# Mutations in a minibinder against an *Aliicoccus persicus* glutaredoxin-like domain

The target was a glutaredoxin-like domain from *Aliicoccus persicus*.

Target sequence: MKLNFYTRNNCMNCDDGEIQLALALEDYPDVIVEKIDIDTSDALLQKYMLEVPVVEHRGKVIQYGQIDFVTILEYVEKNI

Starting binder sequence: SELDEEIEAKIKAIKRLAKELMSQGISPEDREEIRLIARILYNIKQEYKKREENSEASLRILRRLKYLFYQLEKLEKKVELYSSSSSSSSSQ

Modelled complex:
């Protein structure tokens, strides 16, 4: 299972989201997180600038904005 | 060690209670409090990984974990009372 994590620098919710994601996945070492900095691409900025942080799986948004580890953990438990 | 076992047990207890509370229909303010507790827990876990192996450092970590768990228990009682009052017309 691979999750995409869209984030940017100087974003408090993004920093919090990364912590929540790490807590959710600590018992699932086989889950890979691809961290994607949206500031590297104008296309990514246009798509995600107002929504970051975003956690996606297979193009489906699991959670955005205020990430909590429970929501992520429940998704992983059901879909792994 | 005995302290390490207690630390790890308390970490698990905090995560379990936080998960249980989040699964209930709690207010946005209470959800944010749990997110803050999770952030503090993560920072304590990083300190635990980097700690010098001595009882003083482990005791400081354990005290902070006990405080976090206490905060979750207070929130649990608040959520319980909130649910009860919304469904009951009489209470003490």
């Amino acid at each position: 299972m691979k999750l995409n994590f869209y984030t940017r620098n100087n974003c408090m919710n993004c920093d919090d989201g990364e912590i929540q994601l790490a807590l959710a996945l600590e018992d699932y070492p086989d889950v890979i997180v691809e961290k994607i900095d949206i500031d590297t691409s104008d296309a990514l900025l246009q798509k995600y600038m107002l929504e970051v942080p975003v956690v996606e799986h297979r193009g489906k948004v699991i959670q955005y904005g205020q990430i909590d580890f429970v929501t992520i953990l429940e998704y992983v438990e059901k879909n792994i | 060690s005995e302290l390490d076992e207690e630390i790890e047990a308390k970490i698990k207890a905090i995560k379990r209670l936080a998960k249980e509370l989040m699964s209930q229909g709690i207010s946005p303010e209470d959800r944010e409090e749990i997110r803050l507790i999770a952030r503090i827990l993560y920072n304590i876990k990083q300190e635990y990984k980097k700690r010098e192996e001595n009882s003083e450092a482990s005791l400081r970590i354990l005290r902070r974990l006990k405080y976090l768990f206490y905060q979750l228990e207070k929130l649990e009682k608040k959520v319980e009372l909130y649910s009860s009052s919304s469904s009951s017309s009489s209470s003490q």

All structures and binding outcomes described here were predicted by computation, and none was measured.

## Candidate 1: A38F

A38F ranked worse than the starting design. Binder A38, on helix 2, had rested against target F69, whereas the phenylalanine variant could not be placed reliably on the target. The ring probably needed more room than this site offered, and the mutation was dropped.

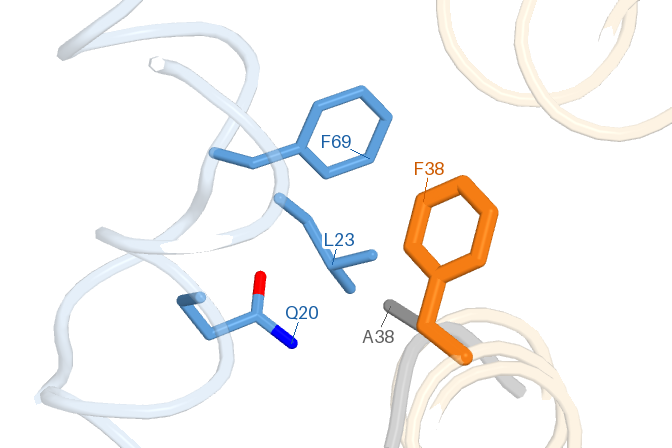
A38F beside target Q20, L23 and F69, with the old side chain in gray, the new one in orange and target residues in blue. Throughout, dashed lines are the polar contacts of just the one model drawn; the text counts only contacts that most of the models share.

## Candidate 2: M22E/R35F

M22E/R35F underperformed the starting design in silico. Binder M22, on helix 1, had contacted target D68 and V70, while R35 had lain along target Q66, I67 and D68 and hydrogen-bonded to the I67 backbone. No dependable complex emerged. A glutamate near acidic D68 may have been repelled, although the two mutations were not separated here.

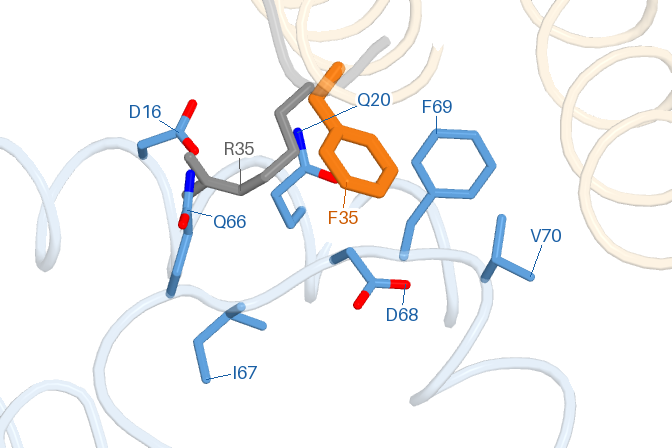
R35F amid target D16, Q20 and residues Q66 to V70.

## Candidate 3: S23R

S23R left the ranking essentially unchanged. On binder helix 1, a hydrogen bond to target E74 gave way to salt bridges with E74 and E77. Exposed ion pairs often barely repay the cost of shedding water and ordering a long side chain, which may explain the tie. The starting sequence remained the working design.

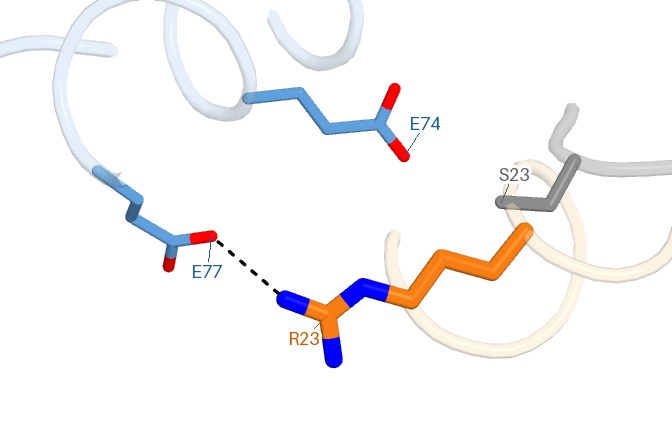
S23R with target E74 and E77.

## Candidate 4: E32L/R35F/A38P/R39M

E32L/R35F/A38P/R39M, all on helix 2, produced a predicted gain and became the working design. Binder F35 kept the backbone hydrogen bond to target Q20 and lay against Q20, Q66 and D68, giving up arginine's bond to I67. P38 reached target Q20 and L23 as well as F69. M39 lost the salt bridge to target D16 but fitted against D16, I19 and Q20. L32 had no lasting partner, where glutamate had grazed target Q66.

Elsewhere, binder K15 gained a hydrogen bond to the target L23 backbone, and binder R31 lost its ion pair with target D68. Broader nonpolar packing plausibly outweighed the lost charge pairs, but no single mutation could be credited.

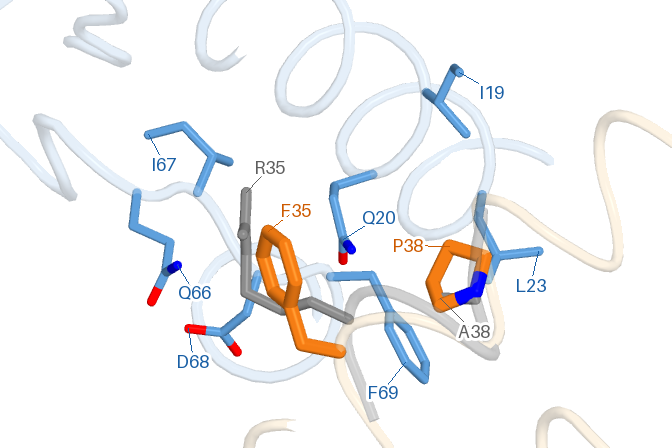
R35F and A38P near target Q20, L23 and residues Q66 to F69.

## Candidate 5: K15V/F35Y/P38R/L41M

K15V/F35Y/P38R/L41M ranked far worse than the working design, and its binding mode was uncertain. Valine could not maintain the salt bridges from binder K15 to target E26 and D27. Arginine may also have crowded the site where P38 met target Q20, L23 and F69. The added hydroxyl at position 35 and the replacement of L41, then without a stable contact, could not be judged separately.

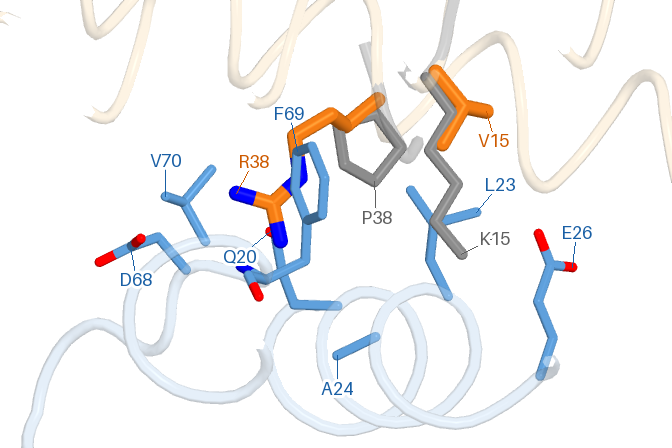
K15V and P38R laid onto the earlier design's pose, near target Q20, L23, E26 and F69.

## Candidate 6: S23R/P38G/L41Q/Y42F

S23R/P38G/L41Q/Y42F gave a large predicted loss. In the working design, binder S23 bonded to target E74, P38 met target Q20, L23 and F69, and Y42 leaned on target I19, while L41 had no consistent partner. The candidate yielded no trustworthy complex, so contacts could not identify which change was responsible.

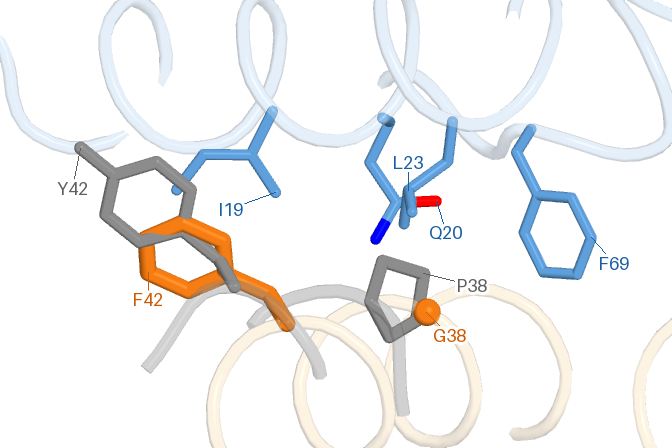
P38G and Y42F beside target I19, Q20, L23 and F69.

## Candidate 7: L32N/Y42F

L32N/Y42F outperformed the working design in silico, and both mutations were carried forward. Binder F42 contacted target I19 just as tyrosine had, and neither residue at position 32 engaged the target steadily. The contacts therefore did not explain the gain. Removing a hydroxyl near a nonpolar residue, or replacing an unpartnered leucine with a polar group, might have helped.

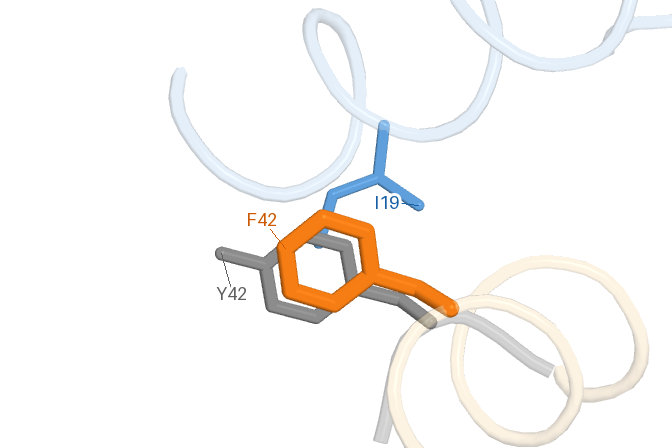
Y42F next to target I19.

## Candidate 8: K19L/F35Q/F42Y/K45R

K19L/F35Q/F42Y/K45R was predicted to bind much more weakly. Binder K19 had lain across target F69, V70 and L73 and paired its charge with E77, and leucine could supply only the nonpolar part of that role. The candidate also removed the F35 ring, restored the hydroxyl at position 42 and altered the lysine paired with target E26. With no reliable placement, any of these could have contributed.

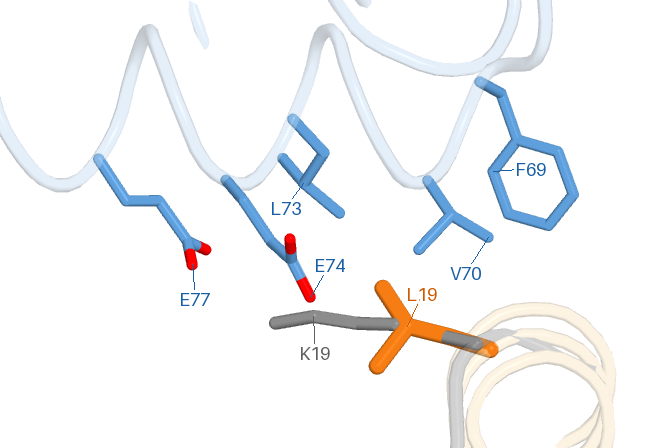
K19L among target F69, V70, L73, E74 and E77.

## Candidate 9: K19G/F35M/P38V/K45R

A large predicted loss followed K19G/F35M/P38V/K45R, and the bound arrangement was unresolved. Glycine removed the side chain linking binder position 19 to target V70, L73 and E77, and may have loosened helix 1. Flexible M35 and branched V38 also reshaped the surface facing target Q20, while R45 preserved the charge opposite target E26. Their individual effects remained unknown.

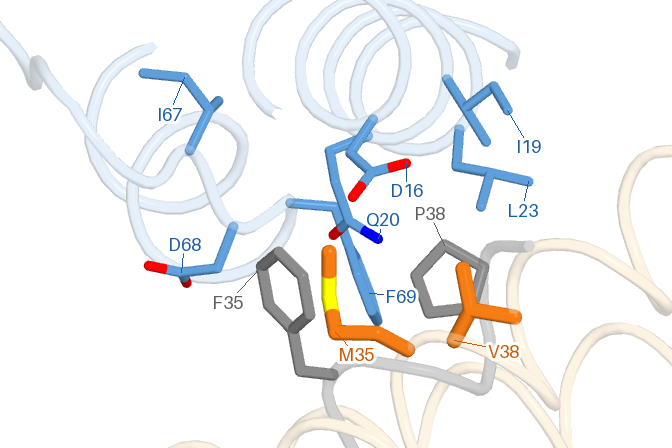
F35M and P38V with target residues including Q20, L23, D68 and F69.

## Candidate 10: P38G

P38G was predicted to bind more tightly and entered the working design. Glycine only brushed target Q20, L23 and F69, against which proline had packed. However, binder F35 now reached target D16 and I67, and N32 hydrogen-bonded to target Q66. In exchange, binder K15 lost its hold on target L23, and A18 eased away from target F69.

Removing the side chain may have let helix 2 settle more favorably, consistent with the loss seen for A38F. The benefit appeared to come through neighboring residues.

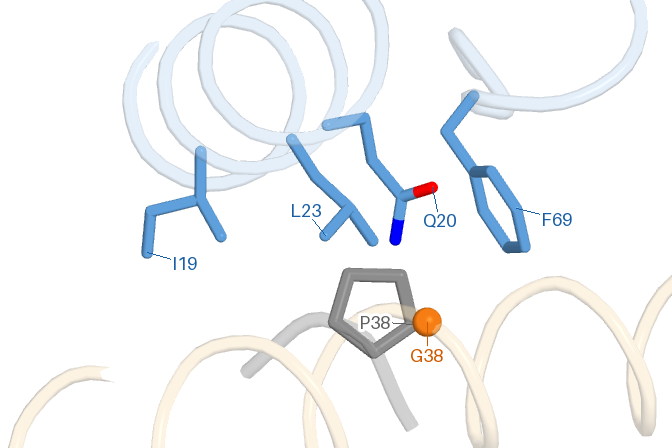
P38G facing target I19, Q20, L23 and F69.

## Candidate 11: L36D/L41A

L36D/L41A ranked far below the working design and gave no well-defined complex. Binder L41 by now touched target L23, a contact alanine was probably too short to keep. L36 had no regular target partner, but aspartate suits helices poorly and could have disturbed the binder's fold. Candidate 6 also cast suspicion on losing L41, since its other mutations were tolerated in other backgrounds.

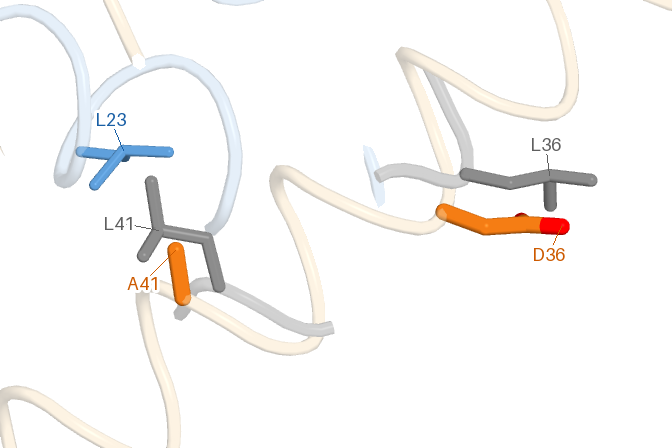
L41A and L36D, shown with target L23.

## Candidate 12: K15R/K19I/G38W/K45S

K15R/K19I/G38W/K45S strongly underperformed in silico. The binder's three lysines had formed salt bridges: K15 with target E26 and D27, K19 with E77, and K45 with E26. Only position 15 kept its charge, and tryptophan filled a site that had favored glycine. Crowding and lost charge pairing were both plausible, although no credible bound structure was available to confirm either.

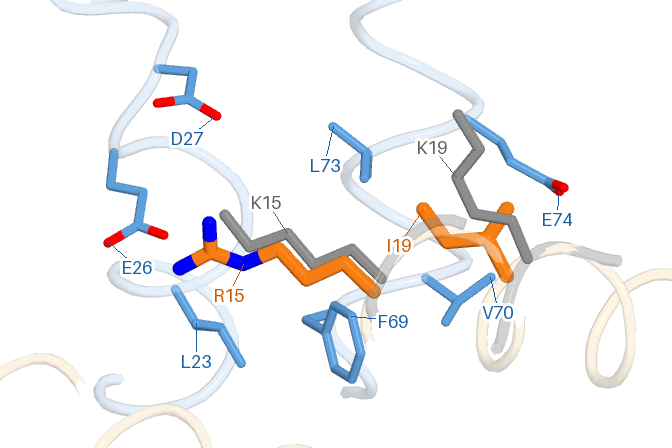
K19I and K15R superimposed on the earlier design's pose, near target E26, D27, V70 and L73.

## Candidate 13: A18F/S23R/R31W/K45E

With A18F/S23R/R31W/K45E, predicted binding weakened sharply, and the binder's position became uncertain. K45E put a negative charge where lysine had paired with target E26, suggesting repulsion. Binder A18 had only skimmed target F69 and V70, S23 had grazed target E74, and R31 lacked a stable partner. Extra bulk at those sites may have added to the loss.

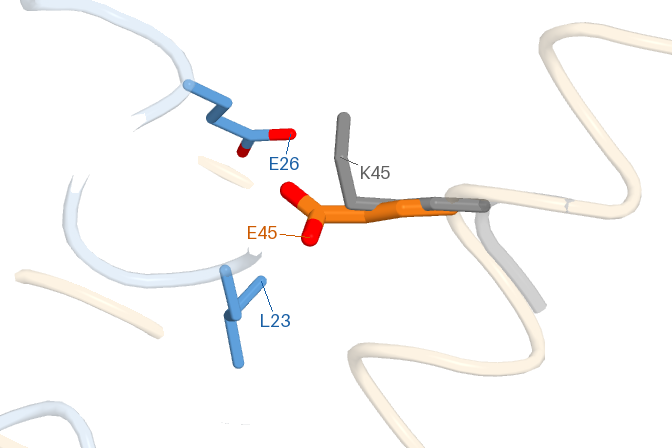
K45E laid onto the earlier design's pose, beside target L23 and E26.

## Candidate 14: G38Y/K45R

G38Y/K45R ranked far worse and could not be docked with confidence. Arginine could in principle have preserved binder K45's pairing with target E26. Tyrosine, by contrast, introduced a large ring opposite target Q20, L23 and F69. Given the A38F result, crowding was the likelier cause, although K45R was never tested alone.

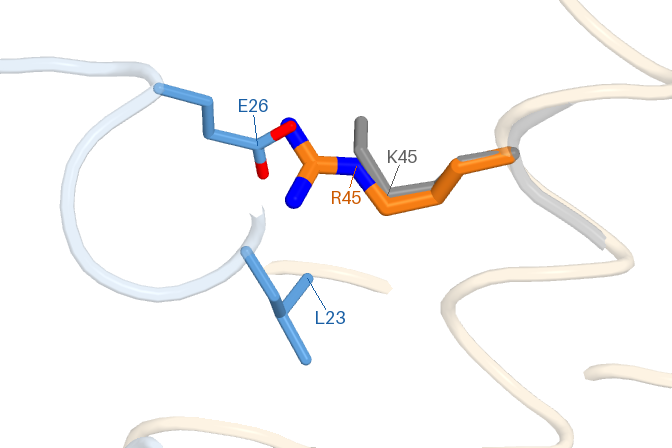
K45R overlaid on the earlier design's pose, with target L23 and E26.

## Candidate 15: S23A/M39V

S23A/M39V incurred a large predicted loss, with no clear binding mode. Binder S23 had been only marginally in contact with target E74, whereas M39 had stretched across target D16, I19 and Q20. Valine is shorter and less favorable in helices, so M39V seemed the more probable cause, though the pair was not separated.

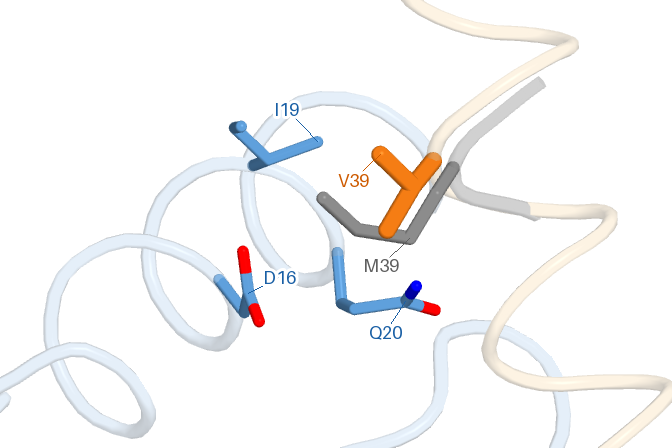
M39V opposite target D16, I19 and Q20.

## Candidate 16: K19Y/I34A

K19Y/I34A underperformed the working design in silico. Binder Y19 lay against target L73, E74 and E77, but lost lysine's contact with V70 and replaced the E77 salt bridge with a hydrogen bond. A34 nestled against target D68 and V70, where isoleucine had lightly touched F69 and V70. Packing was also lost between binder F35 and target I67, and between binder K45 and target E26. The new contacts apparently did not compensate.

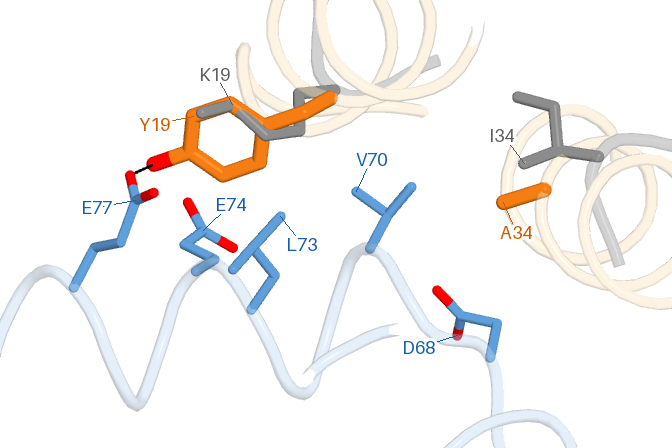
K19Y and I34A near target D68, V70, L73, E74 and E77.

## Candidate 17: K45V/K74R

K45V/K74R ranked better and became the working design. Binder V45 stayed against target E26 but gave up lysine's salt bridge and its contact with L23. One helical turn away, F42 extended its reach to target A22 and L23. Binder position 74, on helix 3, had no persistent target contact before or after. Better seating of F42 may have outweighed the lost ion pair, but neither mutation was isolated.

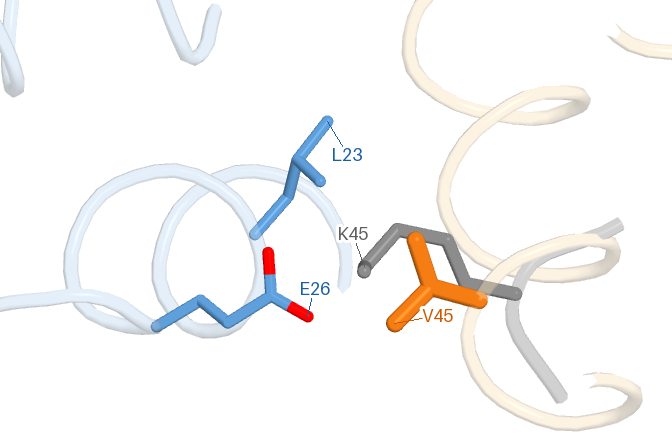
K45V alongside target L23 and E26.

## Candidate 18: M22E

M22E was predicted to bind far more weakly and was not retained. Binder E22 still touched target V70, as methionine had, but its carboxylate sat close to target D68. A new contact between binder K15 and target F69 did not offset the change. Like-charge repulsion beside a nonpolar patch was the likely cause, and may also have affected candidate 2.

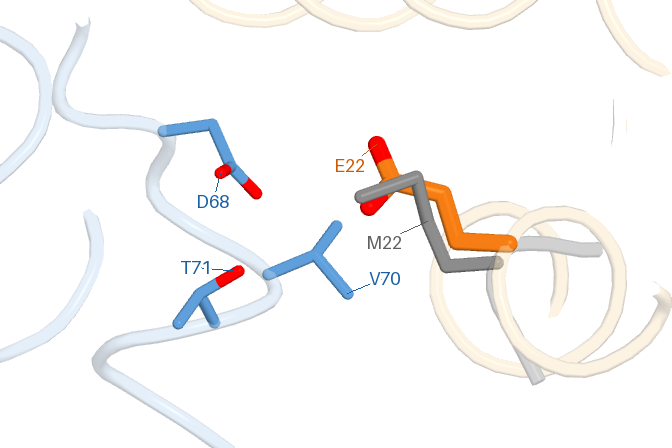
M22E beside target D68, V70 and T71.

## Final design: E32N/R35F/A38G/R39M/Y42F/K45V/K74R

Candidate 17 was the best overall, accumulating the changes from candidates 4, 7, 10 and 17. It ranked far better than the starting design, and its interface was predicted with confidence.

Final binder sequence: SELDEEIEAKIKAIKRLAKELMSQGISPEDRNEIFLIGMILFNIVQEYKKREENSEASLRILRRLKYLFYQLERLEKKVELYSSSSSSSSSQ

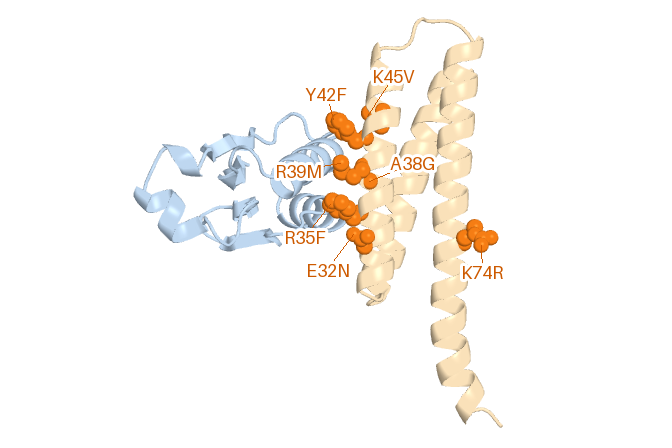
The final complex, with the target in pale blue, the binder in pale orange and side chains that differ from the start as orange spheres.

## What the predictions favored

On binder helix 2, the predictions favored a largely nonpolar face. Aromatic F35 covered target D16, Q20 and the Q66 to D68 loop, while long, flexible M39 spanned target D16, I19 and Q20. L41 met target L23, F42 covered target I19, A22 and L23, and V45 rested against target E26. Position 38 did best as glycine, and polar N32 added a hydrogen bond to target Q66.

Around this face, the favored design matched acidic target residues with lysines: binder K15 with E26 and D27, K19 with E77, and K49 with E26. On helix 1, small A18, nonpolar M22 and the hydrocarbon stem of K19 together covered target F69, V70 and L73. More salt bridges were not automatically better, since S23R brought no gain and the one at position 45 proved dispensable.

The clearest changes to avoid, each tested alone, were a bulky ring at binder position 38 and an acidic residue at position 22. Replacing K19, shortening M39 or L41, and placing a negative charge at position 45 were also disfavored, although only in combination with other mutations.